Nanobody mutations against 40S ribosomal protein S7

A glutamine on a helix of eukaryotic 40S ribosomal protein S7 stands out at this site, ringed by hydrogen-bonding side chains from the starting nanobody. All structures and binding changes here come from how a prediction model rates each variant's interface, and none is measured.

Target: MPIPTQAKIVKKGSAGPDQFELSIAQALLELENNSDLKAQLRELYITKAKEIELLGKKSIIIYVPMPQRSQFQKIQARLVRELEKKFSGKHVVFIGDRKILPKPTRKTRTQNKQKRPRSRTLTWVYDAILDDLVFPAEIVGKRIRVKLDGKQVMKVHLDKTQQTNIEHKVDTFASVYRKLTGREVTFEFPEPYL

Starting nanobody: QVQLQESGGGLVQAGGSLRLSCAASGSISSTTFMGWYRQAPGKQRELVAVIGGTFIYYADSVKGRFTISRDNAKNTVYLQMDSLRPEDTAVYYCNAWTYTGTYRNYWGQGTQVTVSS

A model of the two together, with the target as the first chain:
């Protein structure tokens, strides 16, 4: 449990955090020390942070350790609000830091003594990223459309109860998803079948 | 608008100590990060230590040997380098940056630290 709490960031491997990641870590430390979130943030840390730009607008991707994802989600609405204020209104998304294992091939299948868990397949991780992006909204449906050029776009249906809270961010979600996965996605809030 | 001036570099034997200073001229807020990076010949510039408010970060390679501190009244950051090793030989750069509002990033000219065996 003794993580360097003043850093609020723990990088995997030997590389240290960059200046942007340090800025995010300090903002988290300030929230811990100067707000009612002290107990909730005390043991939390991030593993990575990136700034991306699409259509002239910058967005922030924050990666959290998977064991701490649920703890981050409990305070995520507050964290997003505070971080967006501190970073000039840039949209902030939280993603669990997940590993993808390669799919066994005919050659590598005989060398692997342990079946890779489903949670580390490409498909599962990409679905999990989508769930993380839209939180606290819930995905109620997904549909694949094939464009005339043969490319696929996933239509993601979101629960309408969160529409007013997240609808202004759906373009950001699509941009982040394309950046992270290379896949096209659009978001809709369908009416209930009443 | 911020100028950074490093001092305190030099030649020292392995196991010795040096204290680097970086004085900032101009307006520096308490939310400004200040820190030290270093660049050995043929290598990329790497982070050594950062201080911003109560936030402090050290690279793993220097933890326990280097101590960063800050005198806000003098707009000066210090790097106390103890138990120096030959691999600490590099040009040490002072850096200051902010992450709120308009991003601003300032570098000093660098000071040479050479650790002989």
């Amino acid at each position: 449990m003794p993580i360097p709490t003043q850093a609020k960031i723990v990088k995997k491997g030997s590389a240290g955090p960059d200046q942007f990641e340090l800025s995010i870590a300090q903002a988290l430390l300030e929230l811990e020390n100067n707000s009612d979130l002290k107990a909730q943030l005390r043991e939390l840390y991030i593993t990575k942070a990136k700034e991306i730009e699409l259509l002239g607008k910058k967005s922030i991707i924050i990666y959290v350790p998977m064991p701490q994802r649920s703890q981050f989600q409990k305070i995520q609405a507050r964290l997003v609000r505070e971080l967006e204020k501190k970073f000039s209104g840039k949209h902030v998304v939280f993603i669990g830091d997940r590993k993808i294992l390669p799919k066994p091939t005919r050659k590598t299948r005989t060398q692997n003594k342990q079946k890779r868990p489903r949670s580390r397949t490409l498909t599962w991780v990409y679905d999990a990223i989508l769930d993380d992006l839209v939180f606290p909204a819930e995905i109620v449906g997904k549909r694949i459309r094939v464009k005339l050029d043969g490319k696929q776009v996933m239509k993601v249906h979101l629960d309408k109860t969160q529409q007013t809270n997240i609808e202004h961010k759906v373009d950001t979600f699509a941009s982040v998803y394309r950046k992270l996965t290379g896949r096209e996605v659009t978001f809709e809030f369908p009416e209930p079948y009443l | 608008q911020v100028q950074l001036q490093e001092s305190g570099g030099g030649l020292v034997q392995a196991g010795g100590s040096l204290r680097l200073s970086c004085a900032a001229s101009g307006s520096i807020s308490s939310t400004t990060f200040m820190g030290w990076y270093r660049q050995a010949p043929g290598k990329q510039r790497e982070l050594v230590a950062v201080i911003g408010g109560t936030f402090i970060y050290y690279a793993d390679s220097v933890k326990g040997r280097f101590t960063i501190s800050r005198d806000n009244a003098k707009n000066t950051v210090y790097l106390q380098m103890d138990s120096l090793r030959p691999e600490d030989t590099a040009v040490y750069y002072c850096n200051a940056w902010t992450y709120t509002g308009t991003y601003r990033n300032y570098w000093g000219q660098g000071t040479q630290v050479t650790v002989s065996s």

Numbering runs sequentially along each chain, with no antibody scheme. The glutamine, target Q19, bonds to binder Y37, N95 and Y103. Farther along the helix, binder F33, V50, F55, Y57 and W97 gather around target L22. Every mutation is made in the binder, on the best design so far.

1. What does W97→F do in CDR3? Predicted binding is stronger, and the mutation is kept. Phenylalanine rests against target Q19 and L22 as tryptophan did. The smaller ring may let its neighbors settle closer: binder Y57 reaches target I9, N105 bonds to Q19, and the T31 backbone bonds to Q26.

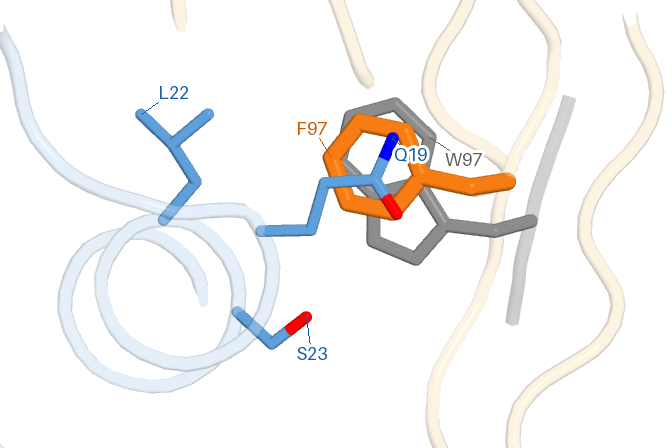
W97→F beside target Q19, L22 and S23, with the old side chain gray, the new one orange and target residues blue. In every panel, a dashed line is a polar contact in that particular model; a bond that most other predictions lack is treated as absent in the text.

2. How does T31→V/T54→A, spanning CDR1 and CDR2, fare? It is far inferior by the score and is dropped. T31 bonded to target Q26 through its backbone, which valine retains, and T54 only grazed target L29 and N33. The variant has no reliable placement, and these contacts do not explain why.

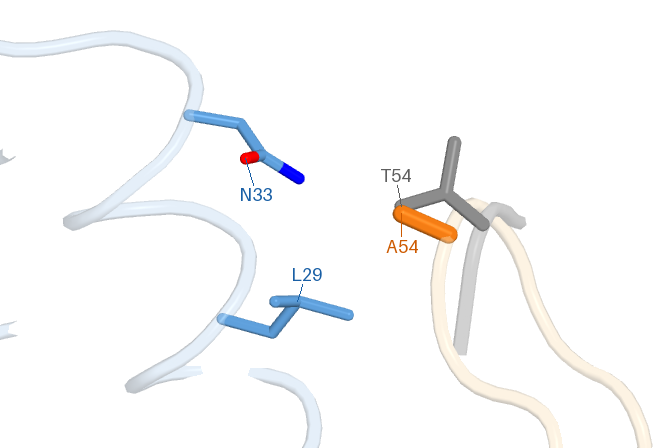
T54→A near target L29 and N33, overlaid on the earlier pose.

3. What follows from F55→Y/Y99→K, in CDR2 and CDR3? Predicted binding is much weaker, so neither stays. F55 lay across target L22, A25, Q26 and L29, and Y99 against target F20. No dependable pose emerges. A hydroxyl or a charge may suit these largely nonpolar surfaces poorly.

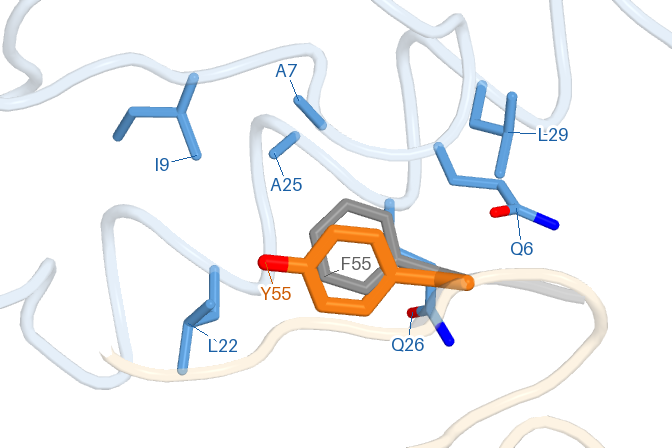
F55→Y near target L22, A25, Q26 and L29, overlaid on the earlier pose.

4. How does CDR3 respond to N95→D/Y99→R? The variant is rejected, with far weaker predicted binding and an uncertain pose. Aspartate cannot donate a hydrogen bond to target Q19 as asparagine can, and arginine replaces the ring beside target F20 with a charge. Either could be responsible.

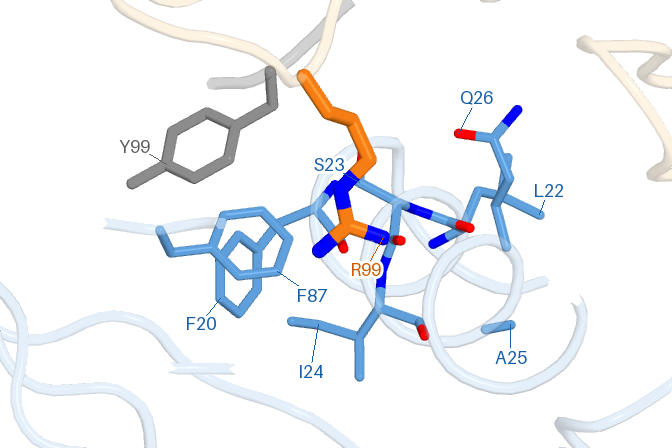
Y99→R near target F20, S23 and F87, overlaid on the earlier pose.

5. What about F33→S/F55→T, in CDR1 and CDR2? By the score it is greatly inferior, and it is discarded. Both rings covered target L22 and Q26, with F33 also touching S23. Small polar side chains probably leave this helix face uncovered, and the model cannot place the binder with confidence.

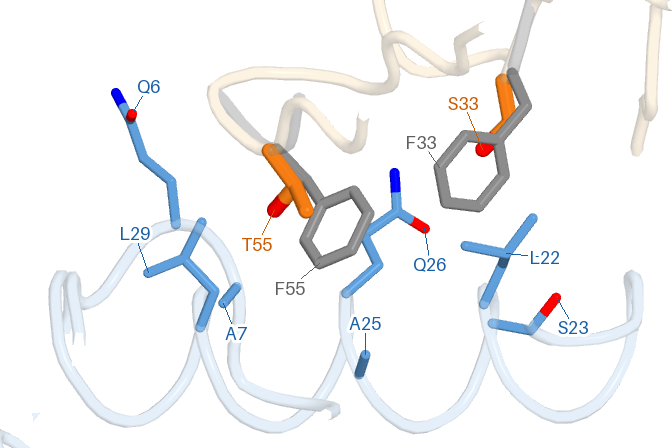
F33→S/F55→T near target L22, S23, Q26 and L29, overlaid on the earlier pose.

6. Where does T54→D/Y57→L in CDR2 lead? Predicted binding is much weaker, and both are set aside. T54 sat at the margin, while Y57 spanned target I9, P17 and L22. Leucine may lack the ring's reach, or the added charge may interfere; without a trustworthy pose, the cause stays open.

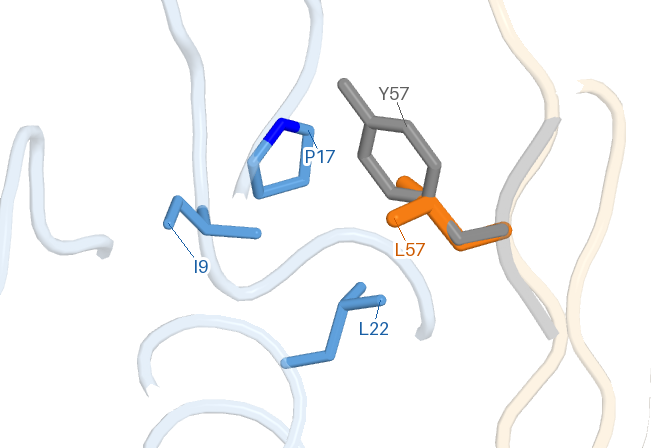
Y57→L near target I9, P17 and L22, overlaid on the earlier pose.

7. What comes of Y57→G/Y103→F, in CDR2 and CDR3? The pair proves far inferior by the score and goes no further. No clear pose forms. Y103 only brushed target Q19 in this design, so stripping away the ring against target I9, P17 and L22 seems the likelier cause.

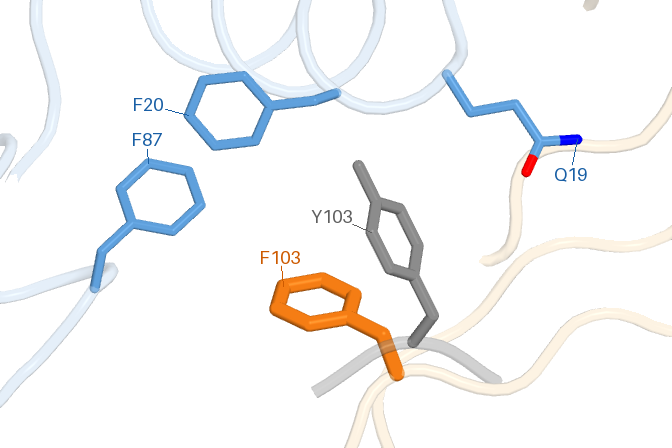
Y103→F near target Q19, F20 and F87, overlaid on the earlier pose.

8. What is the effect of N95→L alone? Predicted binding is far weaker, so asparagine stays. Leucine is similar in size but cannot hydrogen-bond to target Q19 and hardly meets it. The binder shifts, with V50 leaving target L22 and the T31 and G52 backbones releasing Q26. The amide probably helps hold the binder in register.

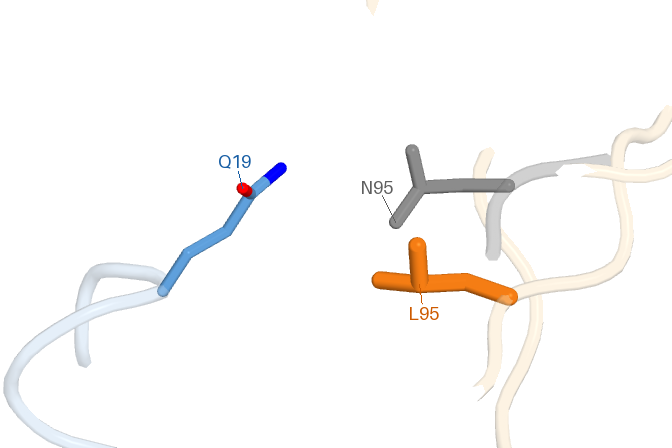
N95→L beside target Q19.

9. How does G52→R in CDR2 perform? It is much inferior by the score and is not kept. The glycine backbone bonded to target Q26, whereas the arginine variant finds no convincing pose. A long, charged side chain may be hard to accommodate against the helix.

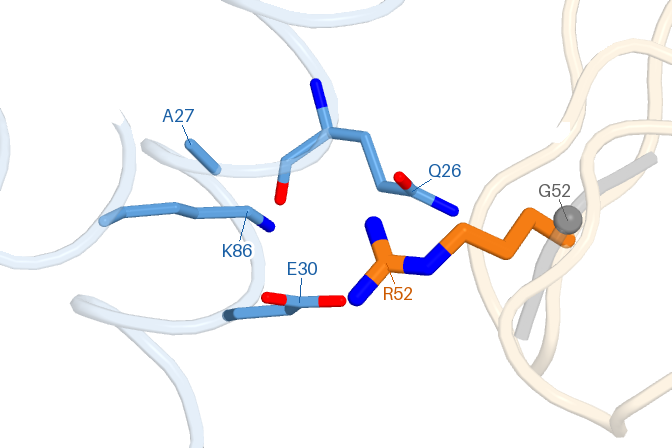
G52→R near target Q26, E30 and K86, overlaid on the earlier pose.

10. What happens with G52→L/T100→V, in CDR2 and CDR3? Predicted binding is stronger, and both join F97 in the best design so far. Leucine trades the backbone bond to target Q26 for side-chain packing there. Valine nestles against target K86 and F87, where threonine only skimmed K86. Binder Y99 gains target S23, while T31 loses its Q26 bond. Added nonpolar contact probably helps, though neither mutation can be credited separately.

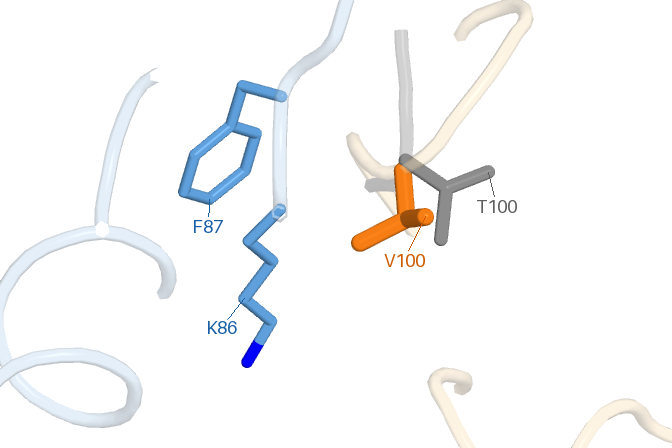
T100→V beside target K86 and F87.

11. What does F55→T/Y57→R do to CDR2? Predicted binding becomes much weaker, and the pair is dropped. The rings had covered target A7, I9, P17, L22 and adjoining helix residues. In a different pose, threonine bonds to the target T5 backbone, and arginine bonds to Q6 and touches V10 and Y45. These contacts apparently cannot replace the aromatic packing.

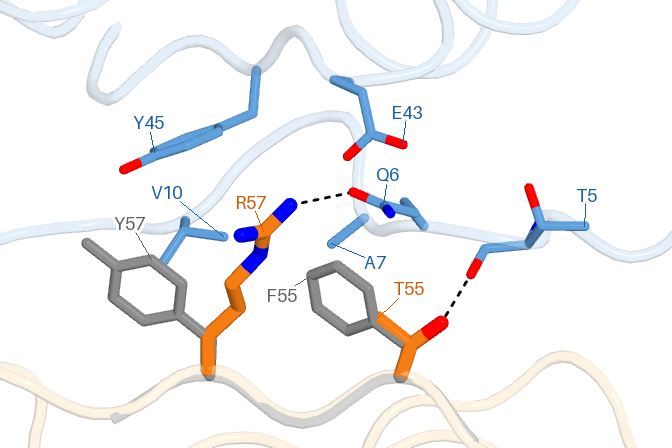
F55→T/Y57→R near target T5, Q6, V10 and Y45, with the old binder overlaid on the new pose.

12. How does F33→V fare in CDR1? By the score it is far inferior, so F33 remains. Valine still meets target L22 and Q26 but misses S23. The binder slides, and F55 comes off target L22, A25 and Q26, suggesting that the ring at 33 also keeps CDR2 in position.

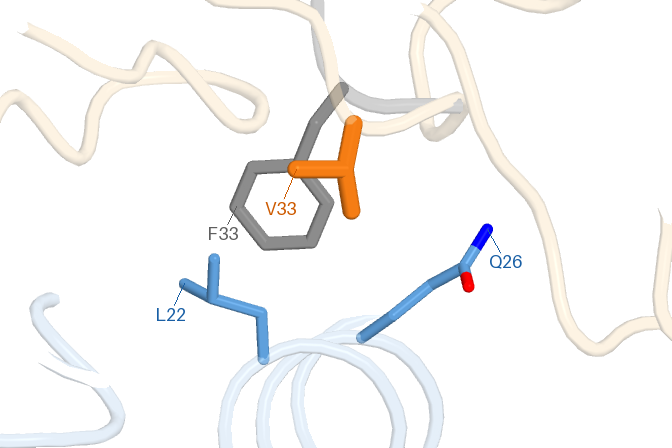
F33→V beside target L22 and Q26, with the old binder overlaid on the new pose.

13. What results from F55→I/Y99→L? Much weaker predicted binding rules the pair out. In a shifted pose, isoleucine keeps target A25 and L29 but loses A7, L22 and Q26, while leucine keeps S23 but loses Q19 and F20. Branched side chains seem to cover less than the rings did.

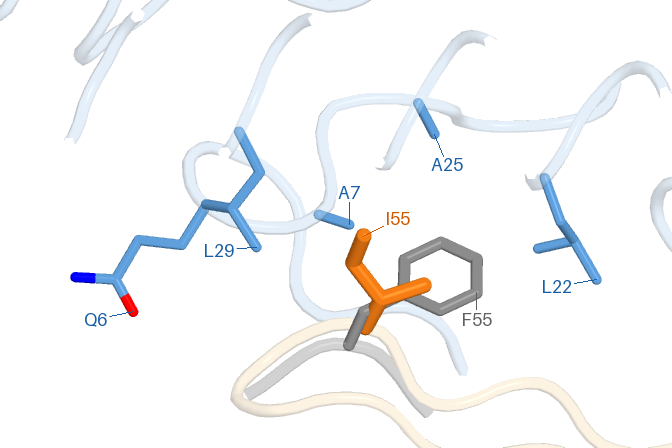
F55→I near target L22, A25 and L29, with the old binder overlaid on the new pose.

14. What does F97→L bring to CDR3? It is greatly inferior by the score, and F97 is retained. Leucine keeps target L22 but leaves Q19 for S23 and Q26, and the shift pulls binder V50 off L22 and L52 off Q26. Both tryptophan and phenylalanine bridged Q19 and L22, so a flat ring probably fits best.

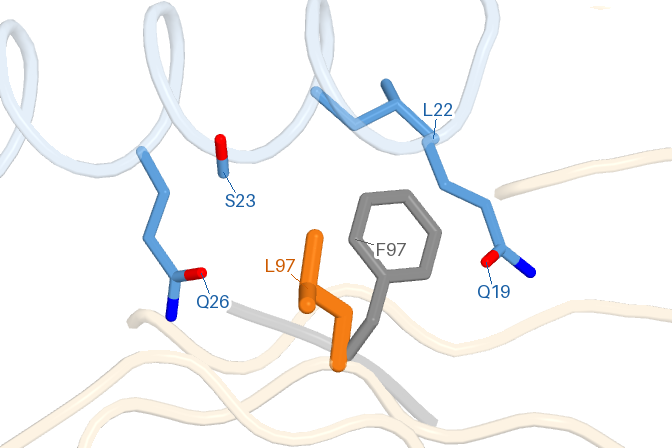
F97→L near target Q19, L22, S23 and Q26, with the old binder overlaid on the new pose.

15. How does Y57→F/Y103→S compare? Predicted binding is about the same, and the best design so far stands. Phenylalanine holds target A7, P17 and L22, losing only I9. Serine gives up the bond to target Q19, which binder Y37 now leans against. Both the hydroxyl at 57 and the bond from 103 appear dispensable.

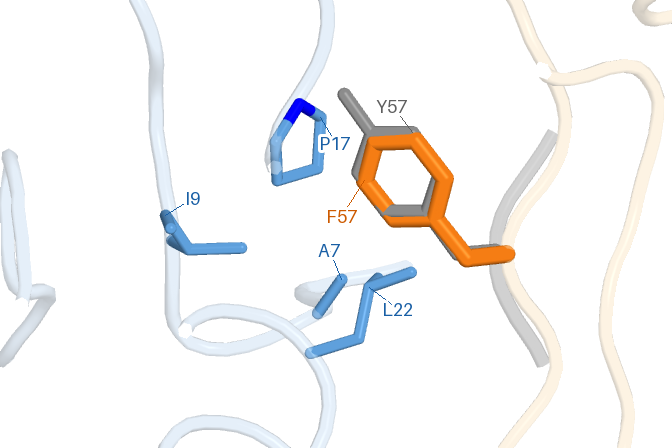
Y57→F beside target A7, I9, P17 and L22.

16. What about L52→Y/N105→R, in CDR2 and CDR3? Predicted binding is far weaker, and neither is adopted. L52 rested on target Q26, and N105 bonded to target Q19. The larger replacements may crowd those glutamines, but the pose is too uncertain to tell.

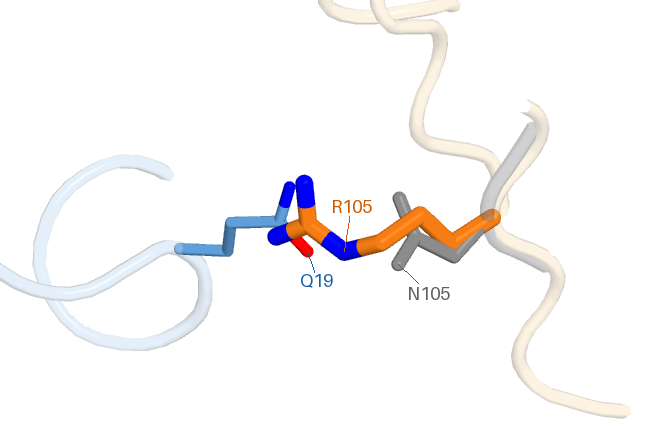
N105→R near target Q19, overlaid on the earlier pose.

The best design overall comes from round 10 and carries G52→L/W97→F/T100→V. Its predicted binding is far stronger than the starting nanobody's, and its interface is modelled with confidence.

Final nanobody: QVQLQESGGGLVQAGGSLRLSCAASGSISSTTFMGWYRQAPGKQRELVAVILGTFIYYADSVKGRFTISRDNAKNTVYLQMDSLRPEDTAVYYCNAFTYVGTYRNYWGQGTQVTVSS

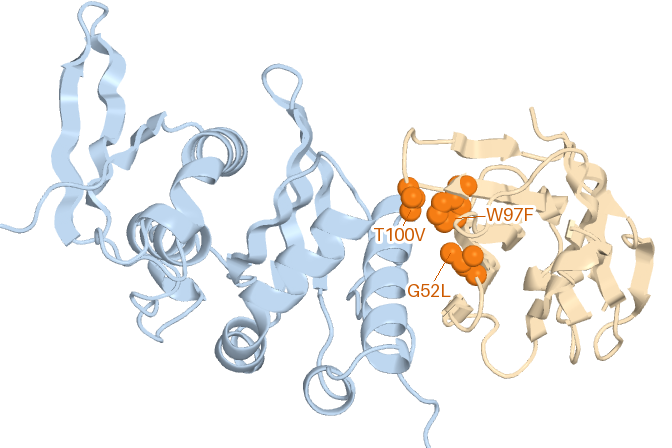
The final complex, with the target pale blue, the binder pale orange and side chains that differ from the start as orange spheres.

The predictions favor aromatic cover for the target surface around L22: phenylalanine at binder positions 33, 55 and 97, and tyrosine or phenylalanine at 57. Target Q19 appears to want a neutral hydrogen-bonding partner at binder 95, with N105 also bonding and Y103 less important. At the edges, the favored design has binder L52 on target Q26, Y99 on F20, and V100 on K86 and F87. The predictions argue against swapping the central rings for small or branched side chains, and against adding charges at the interface, although most evidence on charge and on positions 55, 57 and 99 comes from paired mutations.